# Designing an antibody against a ribonuclease P protein

How does an antibody grip a surface rich in lysine, arginine and asparagine? These side chains are comfortable in water, so a binder that buries them must replace the interactions they give up. That is the problem posed by this site on the ribonuclease P protein component from Proteinivoraceae.

Target sequence: MYNGFLPLRKNADFRNIYNKGKSLSTKNIVIYYSKSDSTGRVGFVVSKKIGKAIVRNRFKRMIREAFRTTNIPLEPNLDIIILARPRILDADYFSIRKDLVYLCKKIKKQVLLSEENNG

Starting antibody Fv: VH: EVQLVESGGGLVQPGGSLRLSCAASGYTFSDYEINWVRQAPGKGLEWVGWIYAGDGDTTYAADFKRRFTFSLDTSKSTAYLQMNSLRAEDTAVYYCAKPQDYFGEFDFEDEVWGQGTLVTVSS VL: DIQMTQSPSSLSASVGDRVTITCSASQDISKSLNWYQQKPGKAPKVLIYFASKLESGVPSRFSGSGSGTDFTLTISSLQPEDFATYYCQQQDPSSSTFGQGTKVEIK

All structures here are modelled, and every outcome is a prediction drawn from them, not a measurement. Heavy- and light-chain residues carry the prefixes H: and L:, target residues have none, and numbering is sequential along each chain. Each mutant is compared with the parent sequence, the best design so far, which stays in place unless a mutant outranks it.

## The loops around the N11–K20 helix

What does H:Y32S + L:F50I do in CDR-H1 and CDR-L2?

Result: The mutant ranks worse. H:Y32 rests against N11, which serine hardly reaches. L:F50 covers R15, Y18 and N19, while isoleucine keeps only N19. Lost packing may be responsible, but the swaps cannot be judged separately.

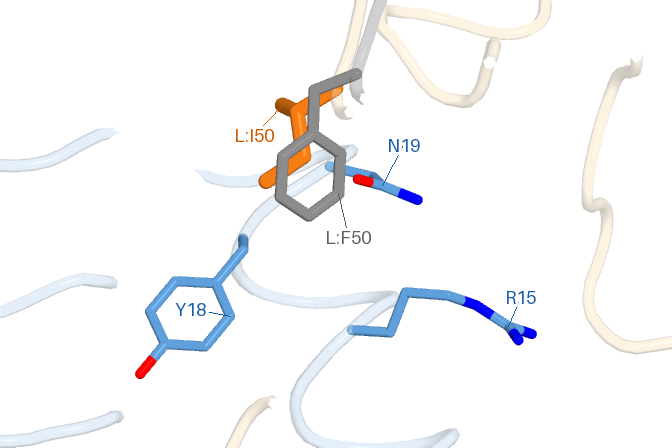
L:F50I beside R15, Y18 and N19, with the old side chain gray, the new one orange and target residues blue. Each close-up shows one of several predicted models, with close polar atoms joined by dashes; the discussion ignores those that don't recur across predictions.

How does H:Y52E + H:Y102R fare in CDR-H2 and CDR-H3?

Result: It ranks far lower, with no reliable pose. In the parent sequence, H:Y52 lies against K10, and H:Y102 nestles among N11, F14, R15 and Y18. Flexible, charged side chains probably substitute poorly for these broad rings.

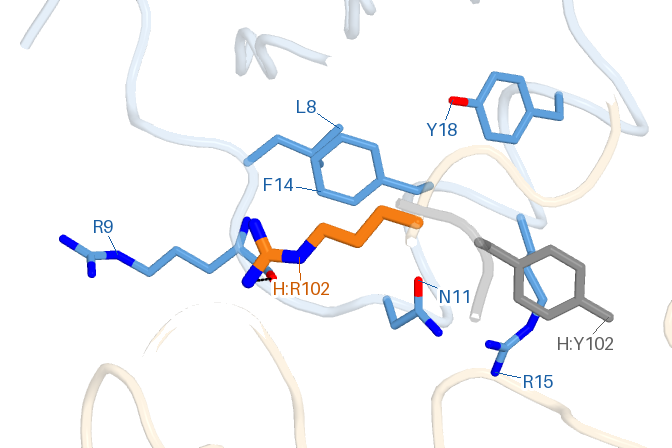
H:Y102R with target N11, F14, R15 and Y18.

What follows from L:K53E + L:Q91S in CDR-L2 and CDR-L3?

Result: The pair is computed to be highly unfavorable, leaving the antibody's placement uncertain. L:K53 has no consistent target partner and L:Q91 only grazes R15 and N16, so the contacts do not explain the drop.

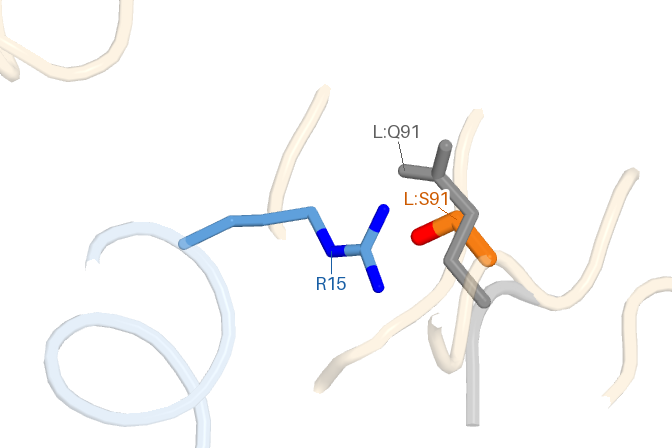
L:Q91S near R15, overlaid on the parent sequence's pose.

Where does H:E33S + H:Y52E, in CDR-H1 and CDR-H2, rank?

Result: It ranks lower. Serine gives up H:E33's packing on A12 and its hydrogen bond to that residue's backbone. H:E52 loses the tyrosine's contact with K10 and merely brushes A12: an acid placed near a lysine need not form a salt bridge.

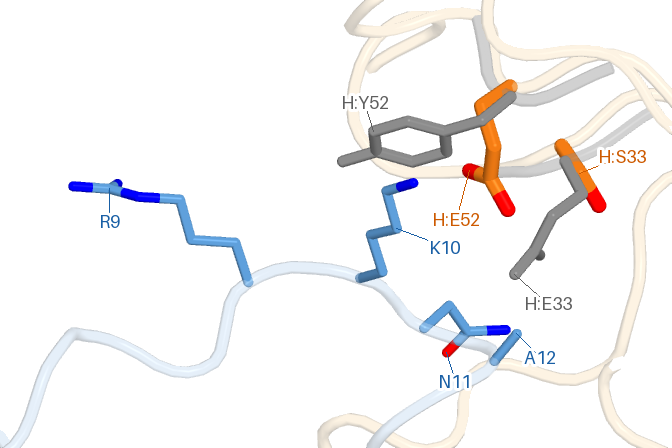
H:E33S + H:Y52E with target R9, K10, N11 and A12.

What about H:Y52F + H:E105M in CDR-H2 and CDR-H3?

Result: This mutant is expected to reduce affinity. Phenylalanine still meets K10. Methionine leans on F14 where glutamate touched L83, and H:Y102 loses its own F14 contact, suggesting that the new packing displaces the old.

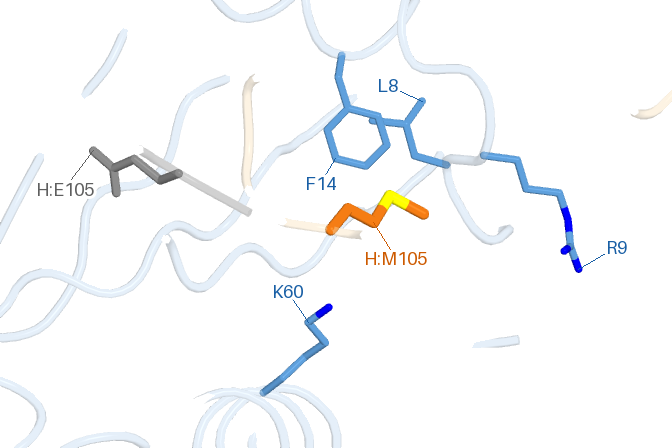
H:E105M near F14 and K60, with the old binder overlaid on the new pose.

## CDR-H3 and the light-chain loops

How does H:F103Y + L:S30T play out in CDR-H3 and CDR-L1?

Result: It is far inferior by the score, and no dependable pose emerges. Beforehand, H:F103 sits against N11 and F14, while L:S30 skims N19 and K20. These contacts offer no clear reason why such small additions cost so much.

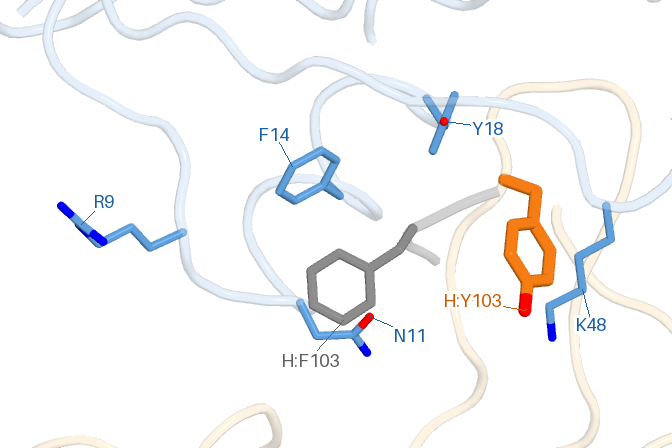
H:F103Y near N11 and F14, overlaid on the parent sequence's pose.

What happens with L:F50M + L:P93G in CDR-L2 and CDR-L3?

Result: The mutant ranks better and becomes the parent sequence. Methionine retains only the Y18 contact, but the L:G93 backbone hydrogen-bonds to N16 as well as R15. Replacing proline frees a backbone NH and loosens the loop, which may improve the fit. Elsewhere, H:Y102 gains a backbone hydrogen bond to Y18, L:S30 settles against K20, and the backbone bond to N19 passes from L:S32 to L:K31.

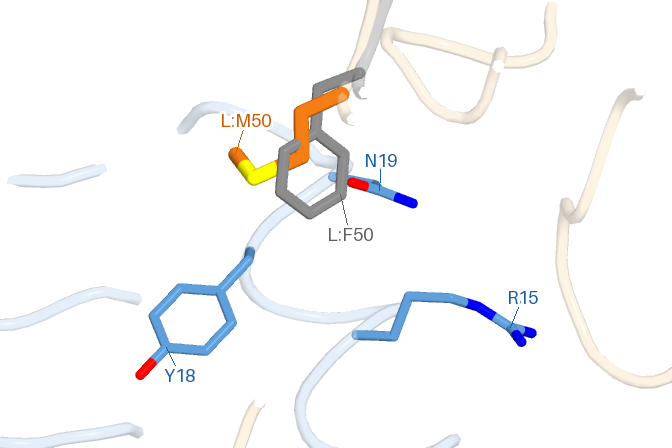
L:F50M with target R15, Y18 and N19.

What does H:E105V + L:S32W bring to CDR-H3 and CDR-L1?

Result: It ranks far worse and cannot be placed with confidence. Valine cannot keep the salt bridge that H:E105 now makes with K60. Tryptophan may also crowd N19, to which the small L:S32 hydrogen-bonds.

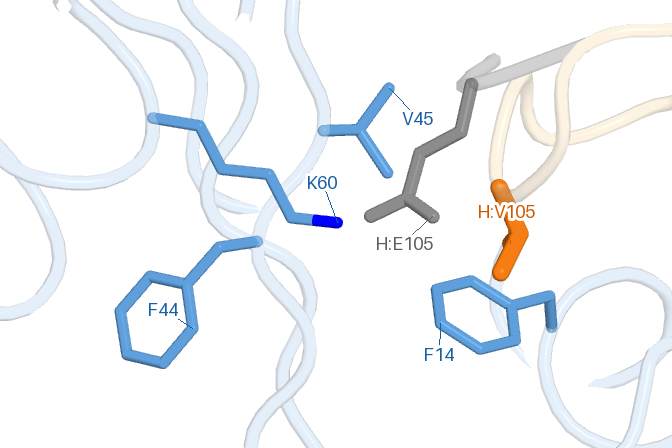
H:E105V near F14 and K60, overlaid on the parent sequence's pose.

How does H:Y102L + L:Q91Y, in CDR-H3 and CDR-L3, compare?

Result: A large loss of affinity is predicted, with no trustworthy pose. Leucine probably cannot span N11, F14, R15 and Y18 as H:Y102 does. A ring may also be too bulky where L:Q91 packs against R15 and makes a backbone hydrogen bond with it.

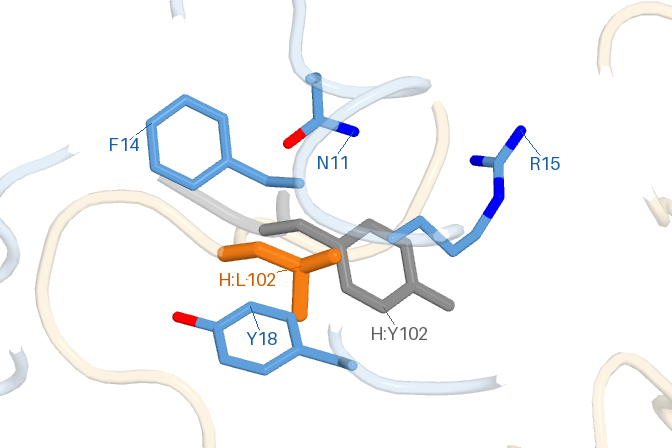
H:Y102L with target N11, F14, R15 and Y18.

What if those same loops carry H:F103Y + L:Q91S?

Result: The ranking is about the same, and the parent sequence stays. Tyrosine preserves the packing on K10, N11 and F14 and adds hydrogen bonds to the R9 and N11 backbones. Serine keeps the backbone bond to R15 but not the packing, and H:Y102 loses its bond to Y18, so gains and losses may cancel. Both swaps appeared earlier in mutants that ranked far lower, suggesting that the partner swap or parent sequence matters.

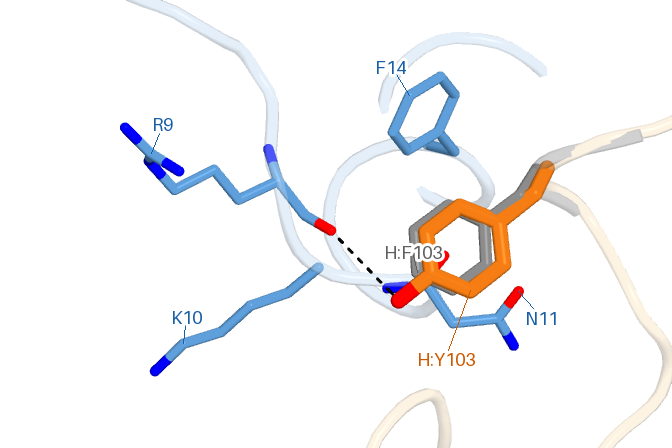
H:F103Y with target R9, K10, N11 and F14.

## CDR-L1 and the end of the helix

What is the effect of H:Y32W + L:K31Y in CDR-H1 and CDR-L1?

Result: The pair is computed to be unfavorable. Tryptophan still touches N11, and L:Y31 keeps the backbone bond with N19 while adding packing on N19 and G21. However, the hydrogen bonds from H:Y102 to Y18 and L:S32 to N19 disappear, perhaps outweighing that gain.

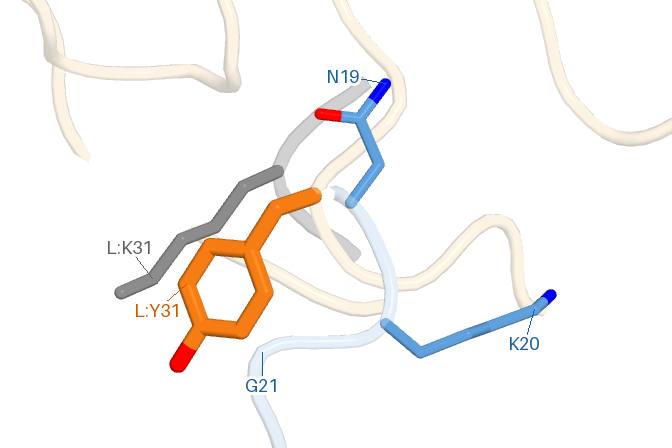
L:K31Y with target N19, K20 and G21.

Where does L:K31F + L:M50G, in CDR-L1 and CDR-L2, land?

Result: It ranks higher, and both swaps are carried forward. Phenylalanine lies across N19 and G21 with the backbone bond to N19 intact. Glycine gives up the Y18 contact, and L:S32 loses its hydrogen bond to N19. G21 has no side chain, so it plausibly lets a flat ring approach closely. Since tyrosine made the same contacts in a lower-ranked mutant, the accompanying swap may matter too.

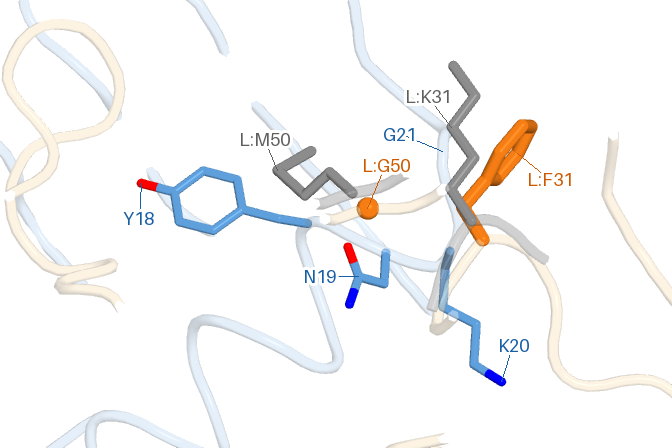
L:K31F + L:M50G with target Y18, N19, K20 and G21.

What comes of H:Y52F + L:F31R in CDR-H2 and CDR-L1?

Result: The mutant is inferior by the score. Arginine adds hydrogen bonds to the Y18 and G21 backbones but stops packing on G21, and those bonds may not repay the cost of shedding water. H:F52 still meets K10, although its missing hydroxyl could contribute.

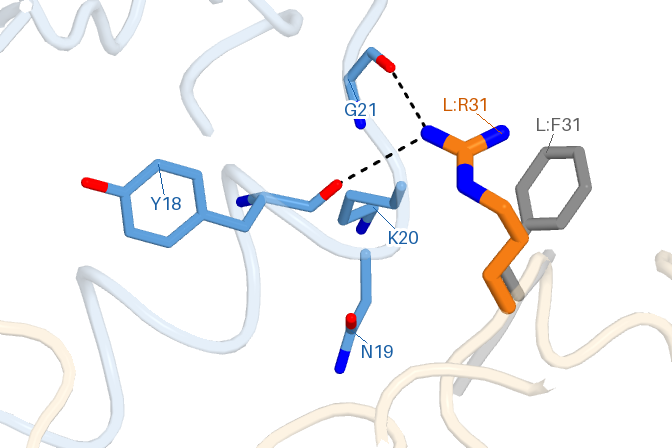
L:F31R with target Y18, N19, K20 and G21.

## CDR-H3, CDR-L3 and their neighbours

How does CDR-H3 respond to H:E105L + H:F108D?

Result: The mutant ranks roughly level and is not adopted. H:E105, here hydrogen-bonded to target Y32 and touching L83, gives way to a leucine that only grazes K60. H:F108 has no stable partner, and aspartate scarcely reaches K48. The shifting partners of H:E105 suggest that it is not a fixed anchor.

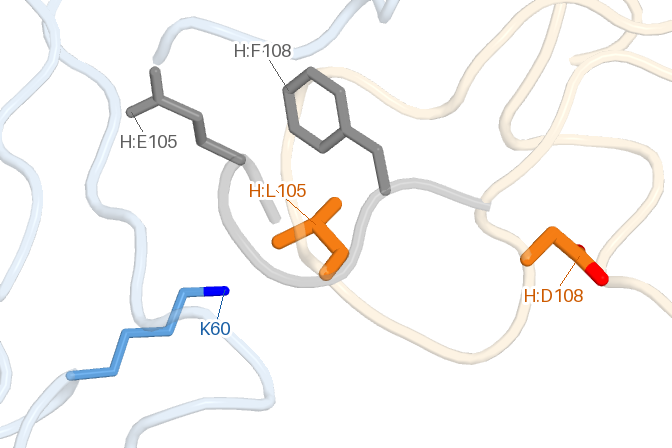
H:E105L + H:F108D with K60, the old binder overlaid on the new pose.

What does L:F31Y + L:G93S do in CDR-L1 and CDR-L3?

Result: It is expected to reduce affinity sharply. Tyrosine reproduces phenylalanine's contacts with N19 and G21, whereas serine loses glycine's backbone bonds to R15 and N16. The loop may need a shape that glycine adopts more easily, though neither swap is tested alone.

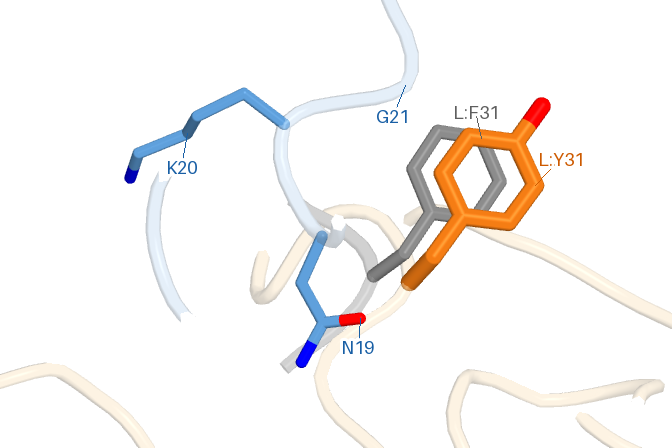
L:F31Y with target N19, K20 and G21.

How does H:E33V + L:Q91F fare in CDR-H1 and CDR-L3?

Result: It ranks far worse, without a reliable pose. The swaps alter H:E33, which rests on A12, and L:Q91, which lies against R15. As with tyrosine at L:91, crowding by a ring is a plausible cause, but valine may share the blame.

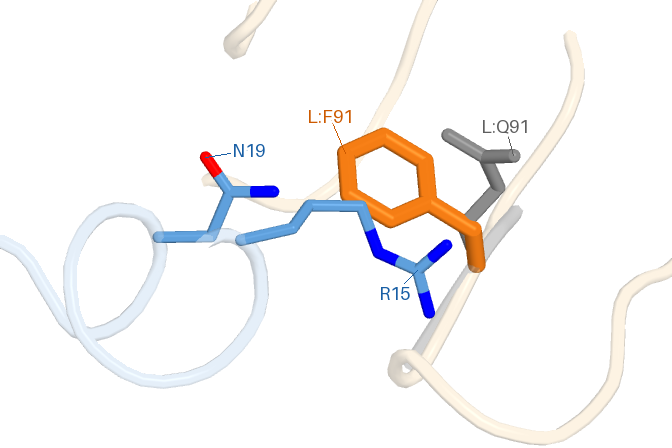
L:Q91F near R15 and N19, overlaid on the parent sequence's pose.

## The whole interface

The best design carries L:K31F + L:F50G + L:P93G. It ranks far better than the start, and its interface is modelled with confidence.

Final sequence: VH: EVQLVESGGGLVQPGGSLRLSCAASGYTFSDYEINWVRQAPGKGLEWVGWIYAGDGDTTYAADFKRRFTFSLDTSKSTAYLQMNSLRAEDTAVYYCAKPQDYFGEFDFEDEVWGQGTLVTVSS VL: DIQMTQSPSSLSASVGDRVTITCSASQDISFSLNWYQQKPGKAPKVLIYGASKLESGVPSRFSGSGSGTDFTLTISSLQPEDFATYYCQQQDGSSSTFGQGTKVEIK

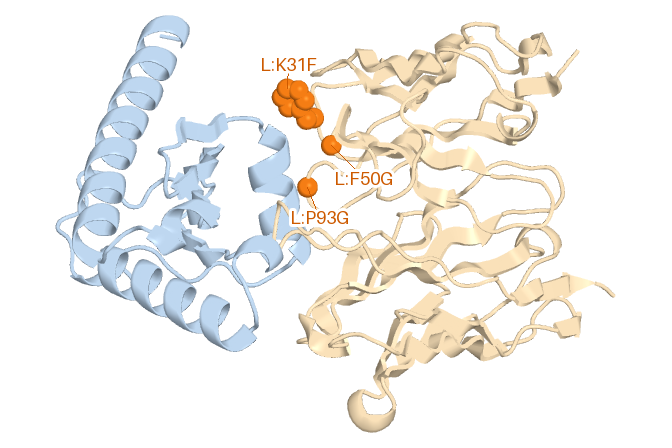
The final complex, with the target pale blue, the binder pale orange and side chains that differ from the start as orange spheres.

The predictions favor aromatic rings along the target helix and acids facing its surrounding lysines. H:Y102 and H:F103 cover the N11 and F14 patch, with H:Y32 on N11, H:Y52 on K10 and L:F31 across N19 and G21. H:D55 and H:D57 pair with K10, H:E109 with K48 and L:D92 with K20, while H:F106 and H:D107 hold the S47–K49 stretch, although no mutant tests these residues.

In the light chain, the predictions favor glycine at L:93 for backbone bonding to R15 and N16, and need no side chain at L:50 alongside L:F31. They argue against bulky rings at L:91 or L:32, and against replacing the tyrosines at H:52 and H:102. Because the swaps all come in pairs, each single-position preference remains an inference.